Researcher: The target is a ryanodine receptor Ryr domain-containing protein from Catenuloplanes.

Target sequence: MSVFPIGTVAAVCHAANRALQTAIGDPRPSADIPEPWERAATEASIRAVLAGATPEELHDAWCALKVDDGWRYGPRRDPVTRTHPCLVPYDDLPEAERRKDALFHAIVRVLAGP

Starting minibinder sequence: MKKKKKKKRLFLRRYKRFIKAVYKIVLTNFRPGDSDSWESFLFRLKILIYIISKASIVLLKFFSNNF

Modeller: All the structures and binding effects discussed here are computed predictions rather than measurements.

Researcher: The first variant is I25L, in the binder's first helix, where isoleucine rests against target residues A102, L103 and A106. What happens?

Modeller: Predicted binding is stronger, and this becomes the baseline. Leucine keeps A102 and L103 but lets go of A106, while a backbone hydrogen bond to target R99 passes from binder N29 to F30. Leucine generally suits a helix better than beta-branched isoleucine, which may explain the gain.

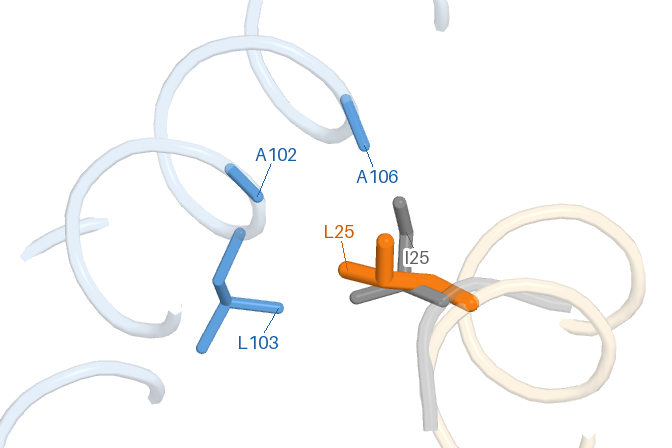
Binder mutation I25L beside target A102, L103 and A106, with the old side chain gray, the new one orange and target residues blue. Dashes in these pictures mark polar contacts in a single prediction; only those that persist from model to model count as bonds in the text.

Researcher: What about F18L, F30L and I47Q together? F18 touches target V12, I107 and L111. F30, in the binder's loop, lies against target L20 and R99, and I47, in its second helix, meets target L20, A23 and I24.

Modeller: The prediction is weaker binding, so the baseline stays. L18 holds only I107, and L30 has no lasting contact, losing the R99 hydrogen bond too. Q47 keeps its partners, and binder R31 gains a salt bridge to target E95. Lost hydrophobic packing probably outweighs that bridge, though no single mutation can be blamed.

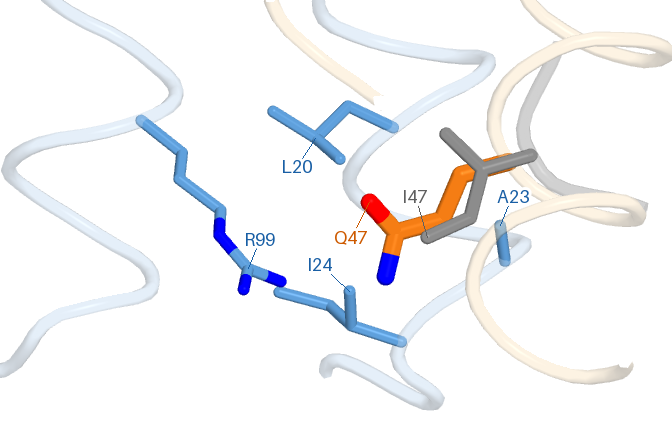
I47Q with target L20, A23, I24 and R99.

Researcher: F43M and L59S both fall in the second helix. F43 leans on target I24, and L59 on target F4 and V12.

Modeller: That pair makes predicted binding much weaker. The binder has no reliable placement, so there are no new contacts to read. Small, polar serine seems a poor cover for the nonpolar F4 and V12, but losing the ring at binder position 43 may also matter.

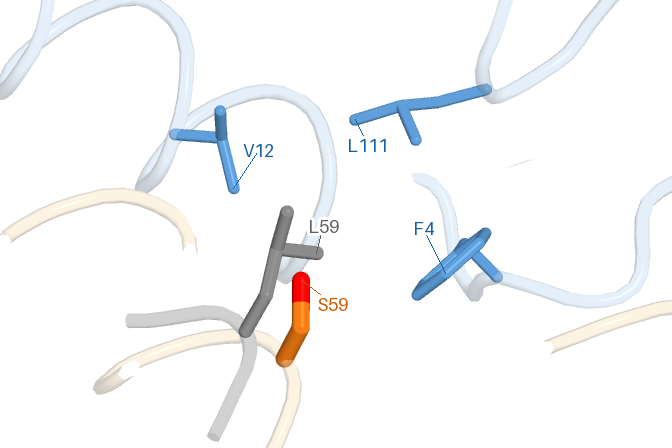
L59S with target F4, V12 and L111.

Researcher: How do F18M, L25P and V58G fare? F18 contacts target V12, I107 and L111, L25 contacts target A102 and L103, and V58 contacts target A11 and V12.

Modeller: Much weaker binding is predicted, with no dependable bound arrangement. Proline interrupts a helix's backbone hydrogen bonding, and glycine adds flexibility while removing a side chain. Both helices may therefore be destabilized, which leaves methionine's effect unknown.

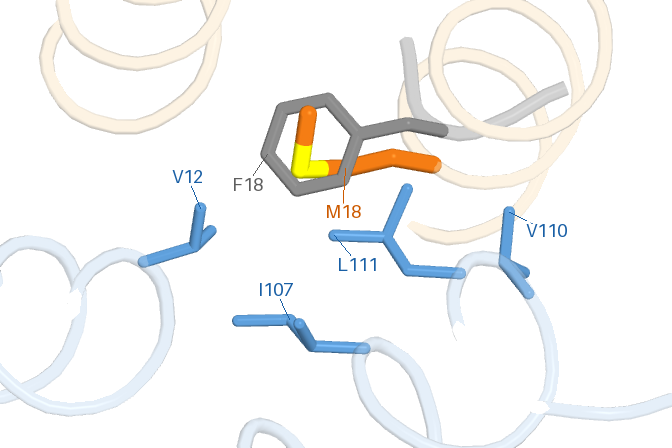
F18M laid onto the baseline's pose, with target V12, I107, V110 and L111.

Researcher: Take F18N, K54L and F62E. F18 has those same hydrophobic partners, K54 lies along target A15 and A19, and F62 covers target F4, P5 and T8.

Modeller: Predicted binding falls sharply, and the binder's position becomes uncertain. Two aromatic rings give way to polar or charged groups facing largely nonpolar surface. Burying those groups would cost them their hydration with little in return, a likely reason for the loss.

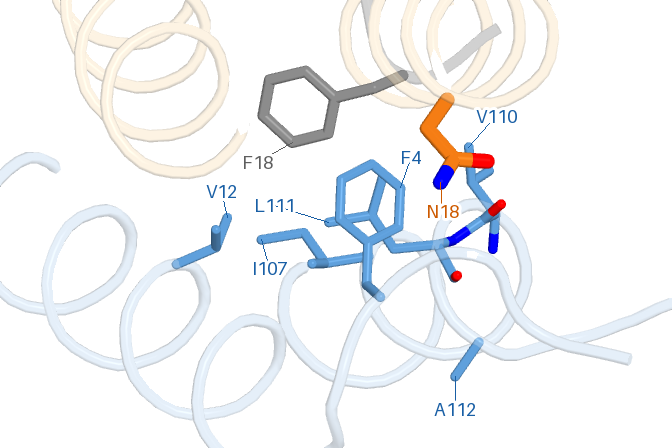
F18N laid onto the baseline's pose, with target F4, V12, I107, V110, L111 and A112.

Researcher: And L10F, F11N and L25M? In the baseline, L10 touches target V3, F11 touches target F4, and L25 sits on target A102 and L103.

Modeller: This variant is also predicted to bind far more weakly. M25 keeps both partners, although the R99 hydrogen bond returns from binder F30 to N29. F10 makes no steady contact, and N11 trades packing on F4 for a hydrogen bond to the backbone of target S2. Binder R14 also reaches target S2 and V3. These additions apparently cannot replace hydrophobic packing at the target's N-terminus.

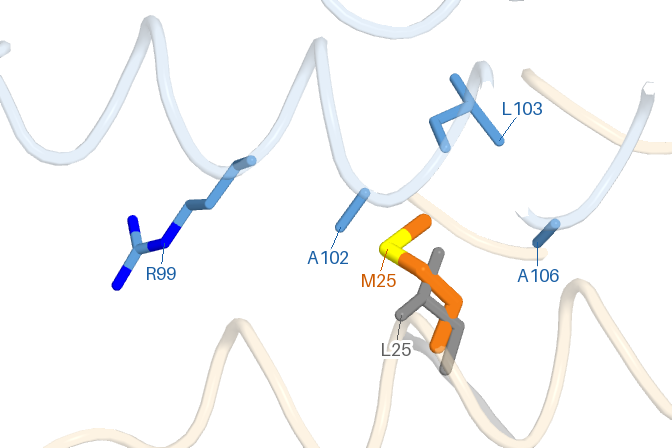
L25M with target R99, A102, L103 and A106.

Researcher: What does F18A do alone, replacing the ring that meets target V12, I107 and L111?

Modeller: It leaves predicted binding much weaker, with no trustworthy pose. Here the effect belongs to one position. A methyl group probably cannot fill the space among those target side chains, so binder position 18 appears to need substantial nonpolar bulk.

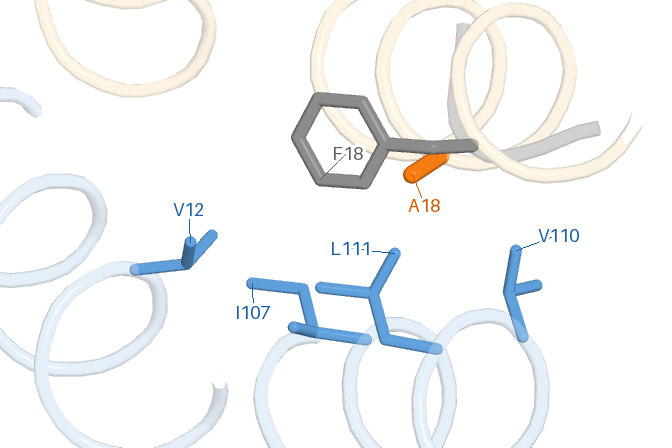
F18A with target V12, I107, V110 and L111.

Researcher: Consider F11L, R14L and I51S. F11 and R14 both touch target F4, and R14 also hydrogen bonds to the backbone of target V110, G113 and P114. I51 contacts target A16 and L103.

Modeller: Binding is expected to be far weaker, and no clear complex emerges. Leucine's side chain cannot donate the hydrogen bonds that arginine offers the end of the target's last helix. Serine also removes hydrophobic bulk from the middle of the interface. Either could hurt, as could the loss of F11's ring.

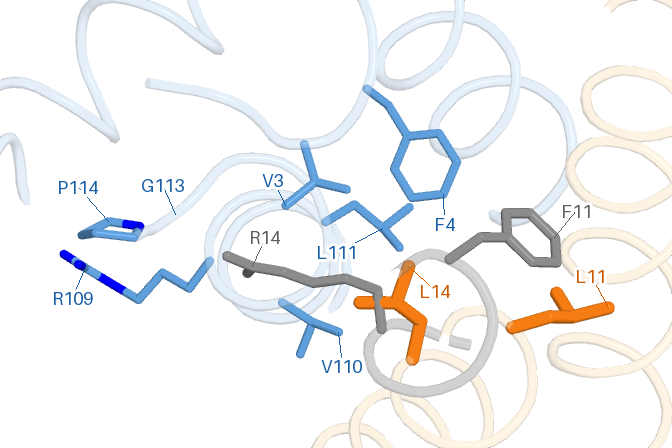
R14L and F11L with target V3, F4, R109, V110, L111, G113 and P114.

Researcher: Suppose the mutations are R14A, L25M and I51Y. R14 has that backbone network and target F4, L25 has target A102 and L103, and I51 has target A16 and L103.

Modeller: Again the predicted binding is much weaker, without a settled pose. Alanine cannot supply the hydrogen bonds either, and tyrosine may be too large where isoleucine fits. The two variants together suggest that positions 14 and 51 deserve care, without separating their effects.

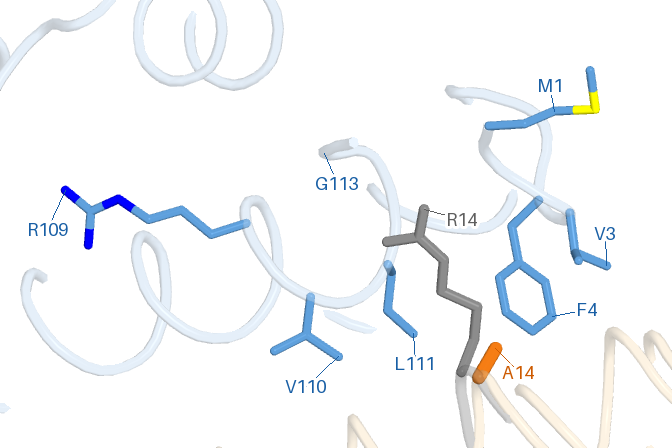
R14A with target M1, V3, F4, R109, V110, L111 and G113.

Researcher: F18W and A21L enlarge neighbors on the first helix. F18 sits among target V12, I107 and L111, while A21 just grazes target V110. What is the result?

Modeller: A large drop in predicted binding. L21 reaches target A106, I107 and V110, and binder R17 and L59 pick up target V110 and L111 respectively. But W18 misses L111, binder L25 loses target A102, and the hydrogen bonds to target P114 and R99 disappear. The added bulk may push the helix out of its seat.

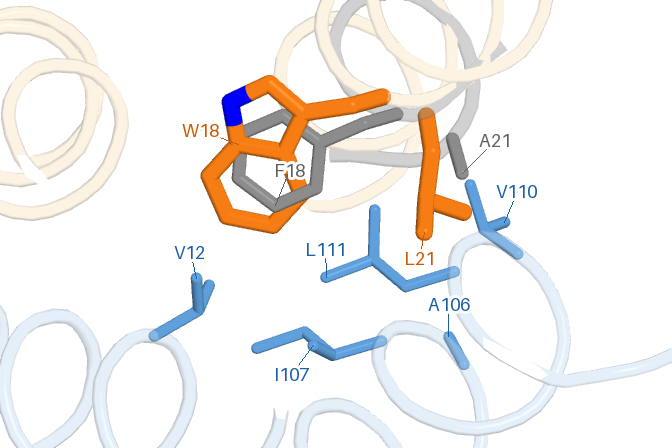
F18W and A21L with target V12, A106, I107, V110 and L111.

Researcher: What about K8R in the first helix and F67L at the binder's C-terminus? Neither original residue has a steady contact with the target.

Modeller: Predicted binding comes out stronger, and both mutations enter the baseline. Neither new side chain holds on to the target, so the contacts do not explain the gain.

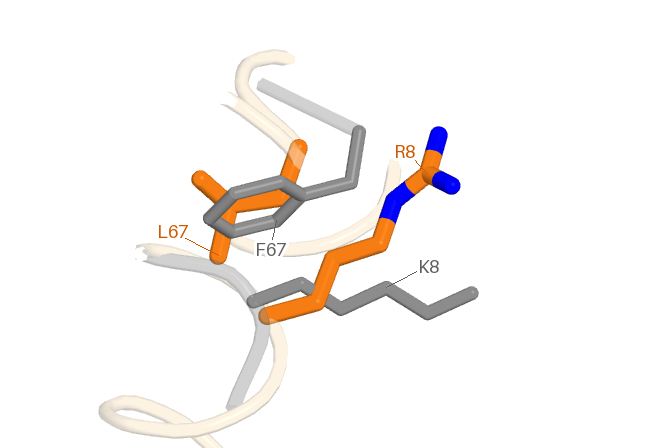
F67L and K8R, with no target residue close enough to be drawn.

Researcher: A55I changes a second-helix alanine that only brushes target V12. How does it do?

Modeller: Much weaker binding is predicted, and the binder cannot be placed with confidence. With the surrounding side chains as they are, there may be too little room for a branched isoleucine.

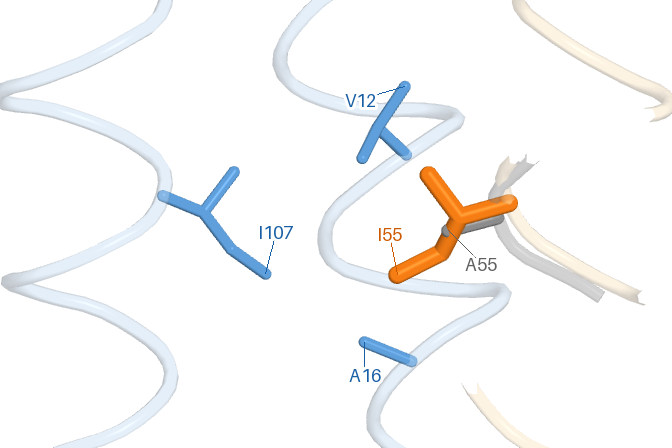
A55I with target V12, A16 and I107.

Researcher: Now K7T, A21F and K46M. K7 grazes target V3, A21 grazes target V110, and K46 both lies against target A23 and hydrogen bonds to its backbone.

Modeller: The combination weakens predicted binding greatly. T7 remains a marginal contact, and F21 presses on V110. M46 still touches A23 but loses the hydrogen bond, and binder I47 comes away from target L20 and I24. The missing bond or the bulky ring could be shifting the binder.

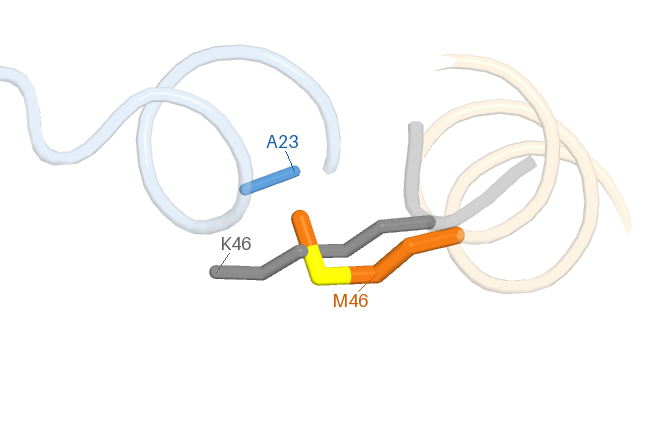
K46M with target A23.

Researcher: Does L10I change anything? In this baseline the leucine hardly reaches target V3.

Modeller: Predicted binding is about the same, so the baseline keeps leucine. Isoleucine makes fuller contact with V3, but a similar side chain at the rim of the interface seems to matter little.

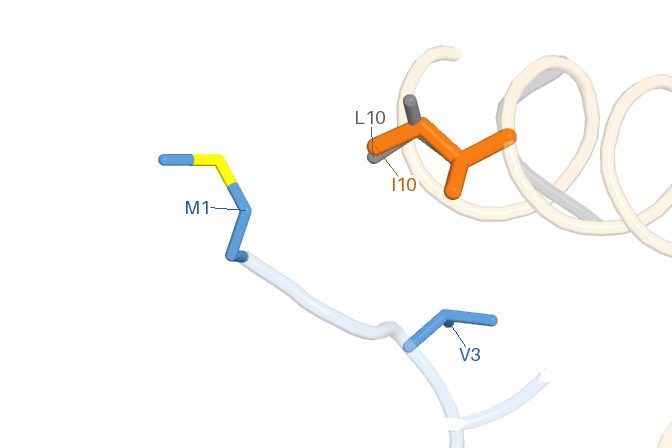
L10I with target M1 and V3.

Researcher: How about A21K, L25R and F62V? A21 skims target V110, L25 rests on target A102 and L103, and F62 spans target F4, P5 and T8.

Modeller: They give far weaker predicted binding and no reliable pose. Long, positively charged side chains would face a nonpolar stretch flanked by target R99 and R109, which is probably unfavorable. Valine also has much less reach than the ring it replaces.

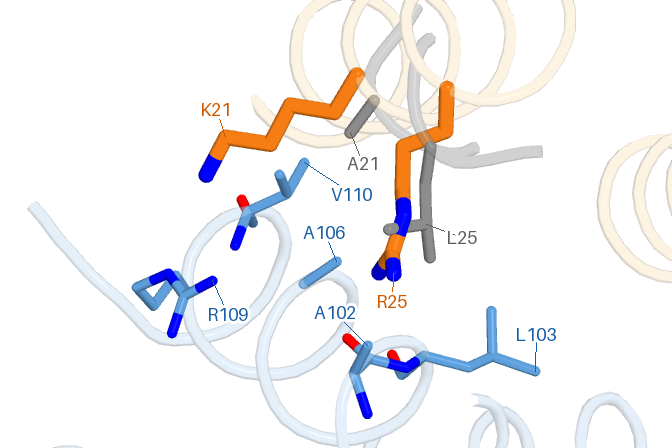
L25R and A21K laid onto the baseline's pose, with target A102, L103, A106, R109 and V110.

Researcher: Another variant combines F18L, K54A and A55I. F18 contacts target V12, I107 and L111, K54 contacts target A15 and A19, and A55 only brushes target V12.

Modeller: This one is predicted to bind more strongly, and all three mutations join the baseline. L18 lies against target I107, V110 and L111, while I55 takes over V12 and reaches A16. A54 keeps A15, and binder I51 shifts from target A16 to L20. A55I alone was strongly unfavorable, and F18L appeared earlier in a variant with weaker predicted binding. Shrinking position 18 plausibly opens the space that I55 fills, although K54A may contribute too.

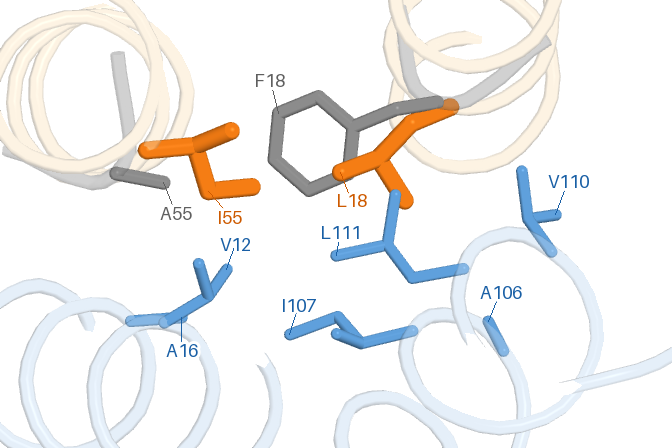
F18L and A55I with target V12, A16, A106, I107, V110 and L111.

Researcher: What follows from R14K, R17E and R31K? R14 touches target F4 and bonds to the backbone of target V110, G113 and P114. R17 has only glancing contact with target V110 and P114, as does R31 with target E95 and R99.

Modeller: Predicted binding is essentially unchanged, and the baseline stands. K14 keeps F4 and the same backbone partners and adds packing on V110, so a long, positive hydrogen bond donor seems sufficient there. E17 and K31 remain peripheral, which may be why the charge reversal is tolerated. Binder L67 also meets target V3.

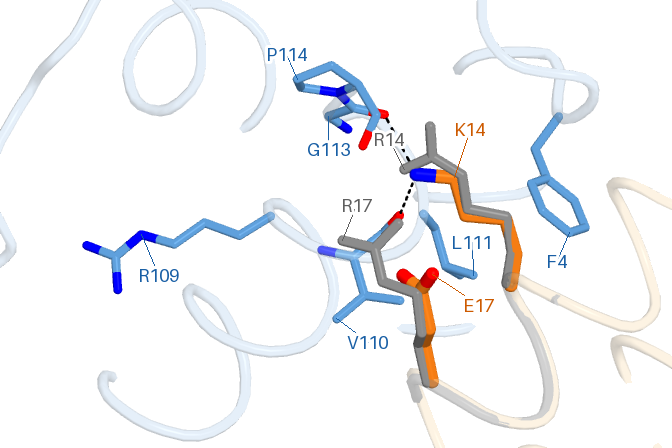
R14K and R17E with target F4, R109, V110, L111, G113 and P114.

Researcher: And L18S, R31Q and L59F? L18 sits on target I107, V110 and L111, R31 skims target E95 and R99, and L59 nestles among target F4, V12 and L111.

Modeller: Predicted binding becomes much weaker, with no convincing placement, so none is kept. Serine probably leaves position 18 underfilled, as alanine appeared to, and phenylalanine may crowd the neighboring site at 59.

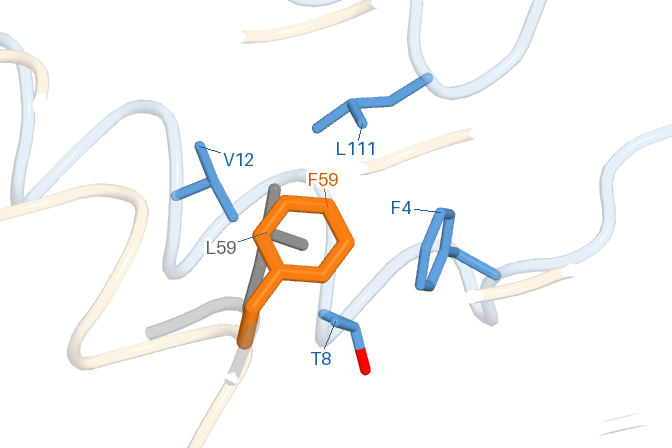
L59F with target F4, T8, V12 and L111.

Researcher: Which design is best overall?

Modeller: The baseline carrying K8R, F18L, I25L, K54A, A55I and F67L. Its modelled interface is confident, and its predicted binding is much stronger than the starting design's.

Final sequence: MKKKKKKRRLFLRRYKRLIKAVYKLVLTNFRPGDSDSWESFLFRLKILIYIISAISIVLLKFFSNNL

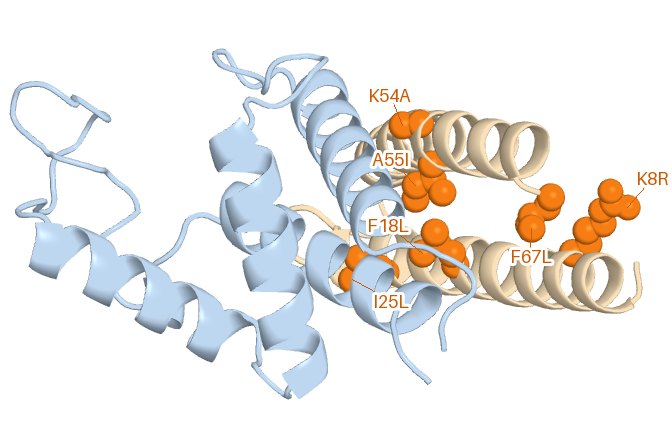
The whole final complex, with the target pale blue, the binder pale orange and side chains that differ from the start as orange spheres.

Researcher: So what does this target want from a binder?

Modeller: The predictions favor two intact helices presenting a closely fitted hydrophobic face. At its center, binder L18, I55 and L59 share the patch formed by target V12, I107 and L111, and the sizes at 18 and 55 are best chosen together. Binder L25 and I51 cover target L103, with F30, F43, I47 and Y50 extending the surface over target L20 to I24. At the other end, the rings of binder F11 and F62 meet target F4, and V58 covers target A11 and V12.

The favored polar contacts go to the target's backbone: arginine or lysine at binder position 14 to V110, G113 and P114, binder K46 to A23, and the backbone of binder F30 to R99. Rim positions 10, 17 and 31 appear more forgiving.

The predictions argue against tiny or polar side chains at position 18 and against enlarging 55 without making room. Less certainly, since those mutations come in groups, they disfavor proline or glycine in the helices, charges on the hydrophobic face, large residues at 21, and losing the donor at 14.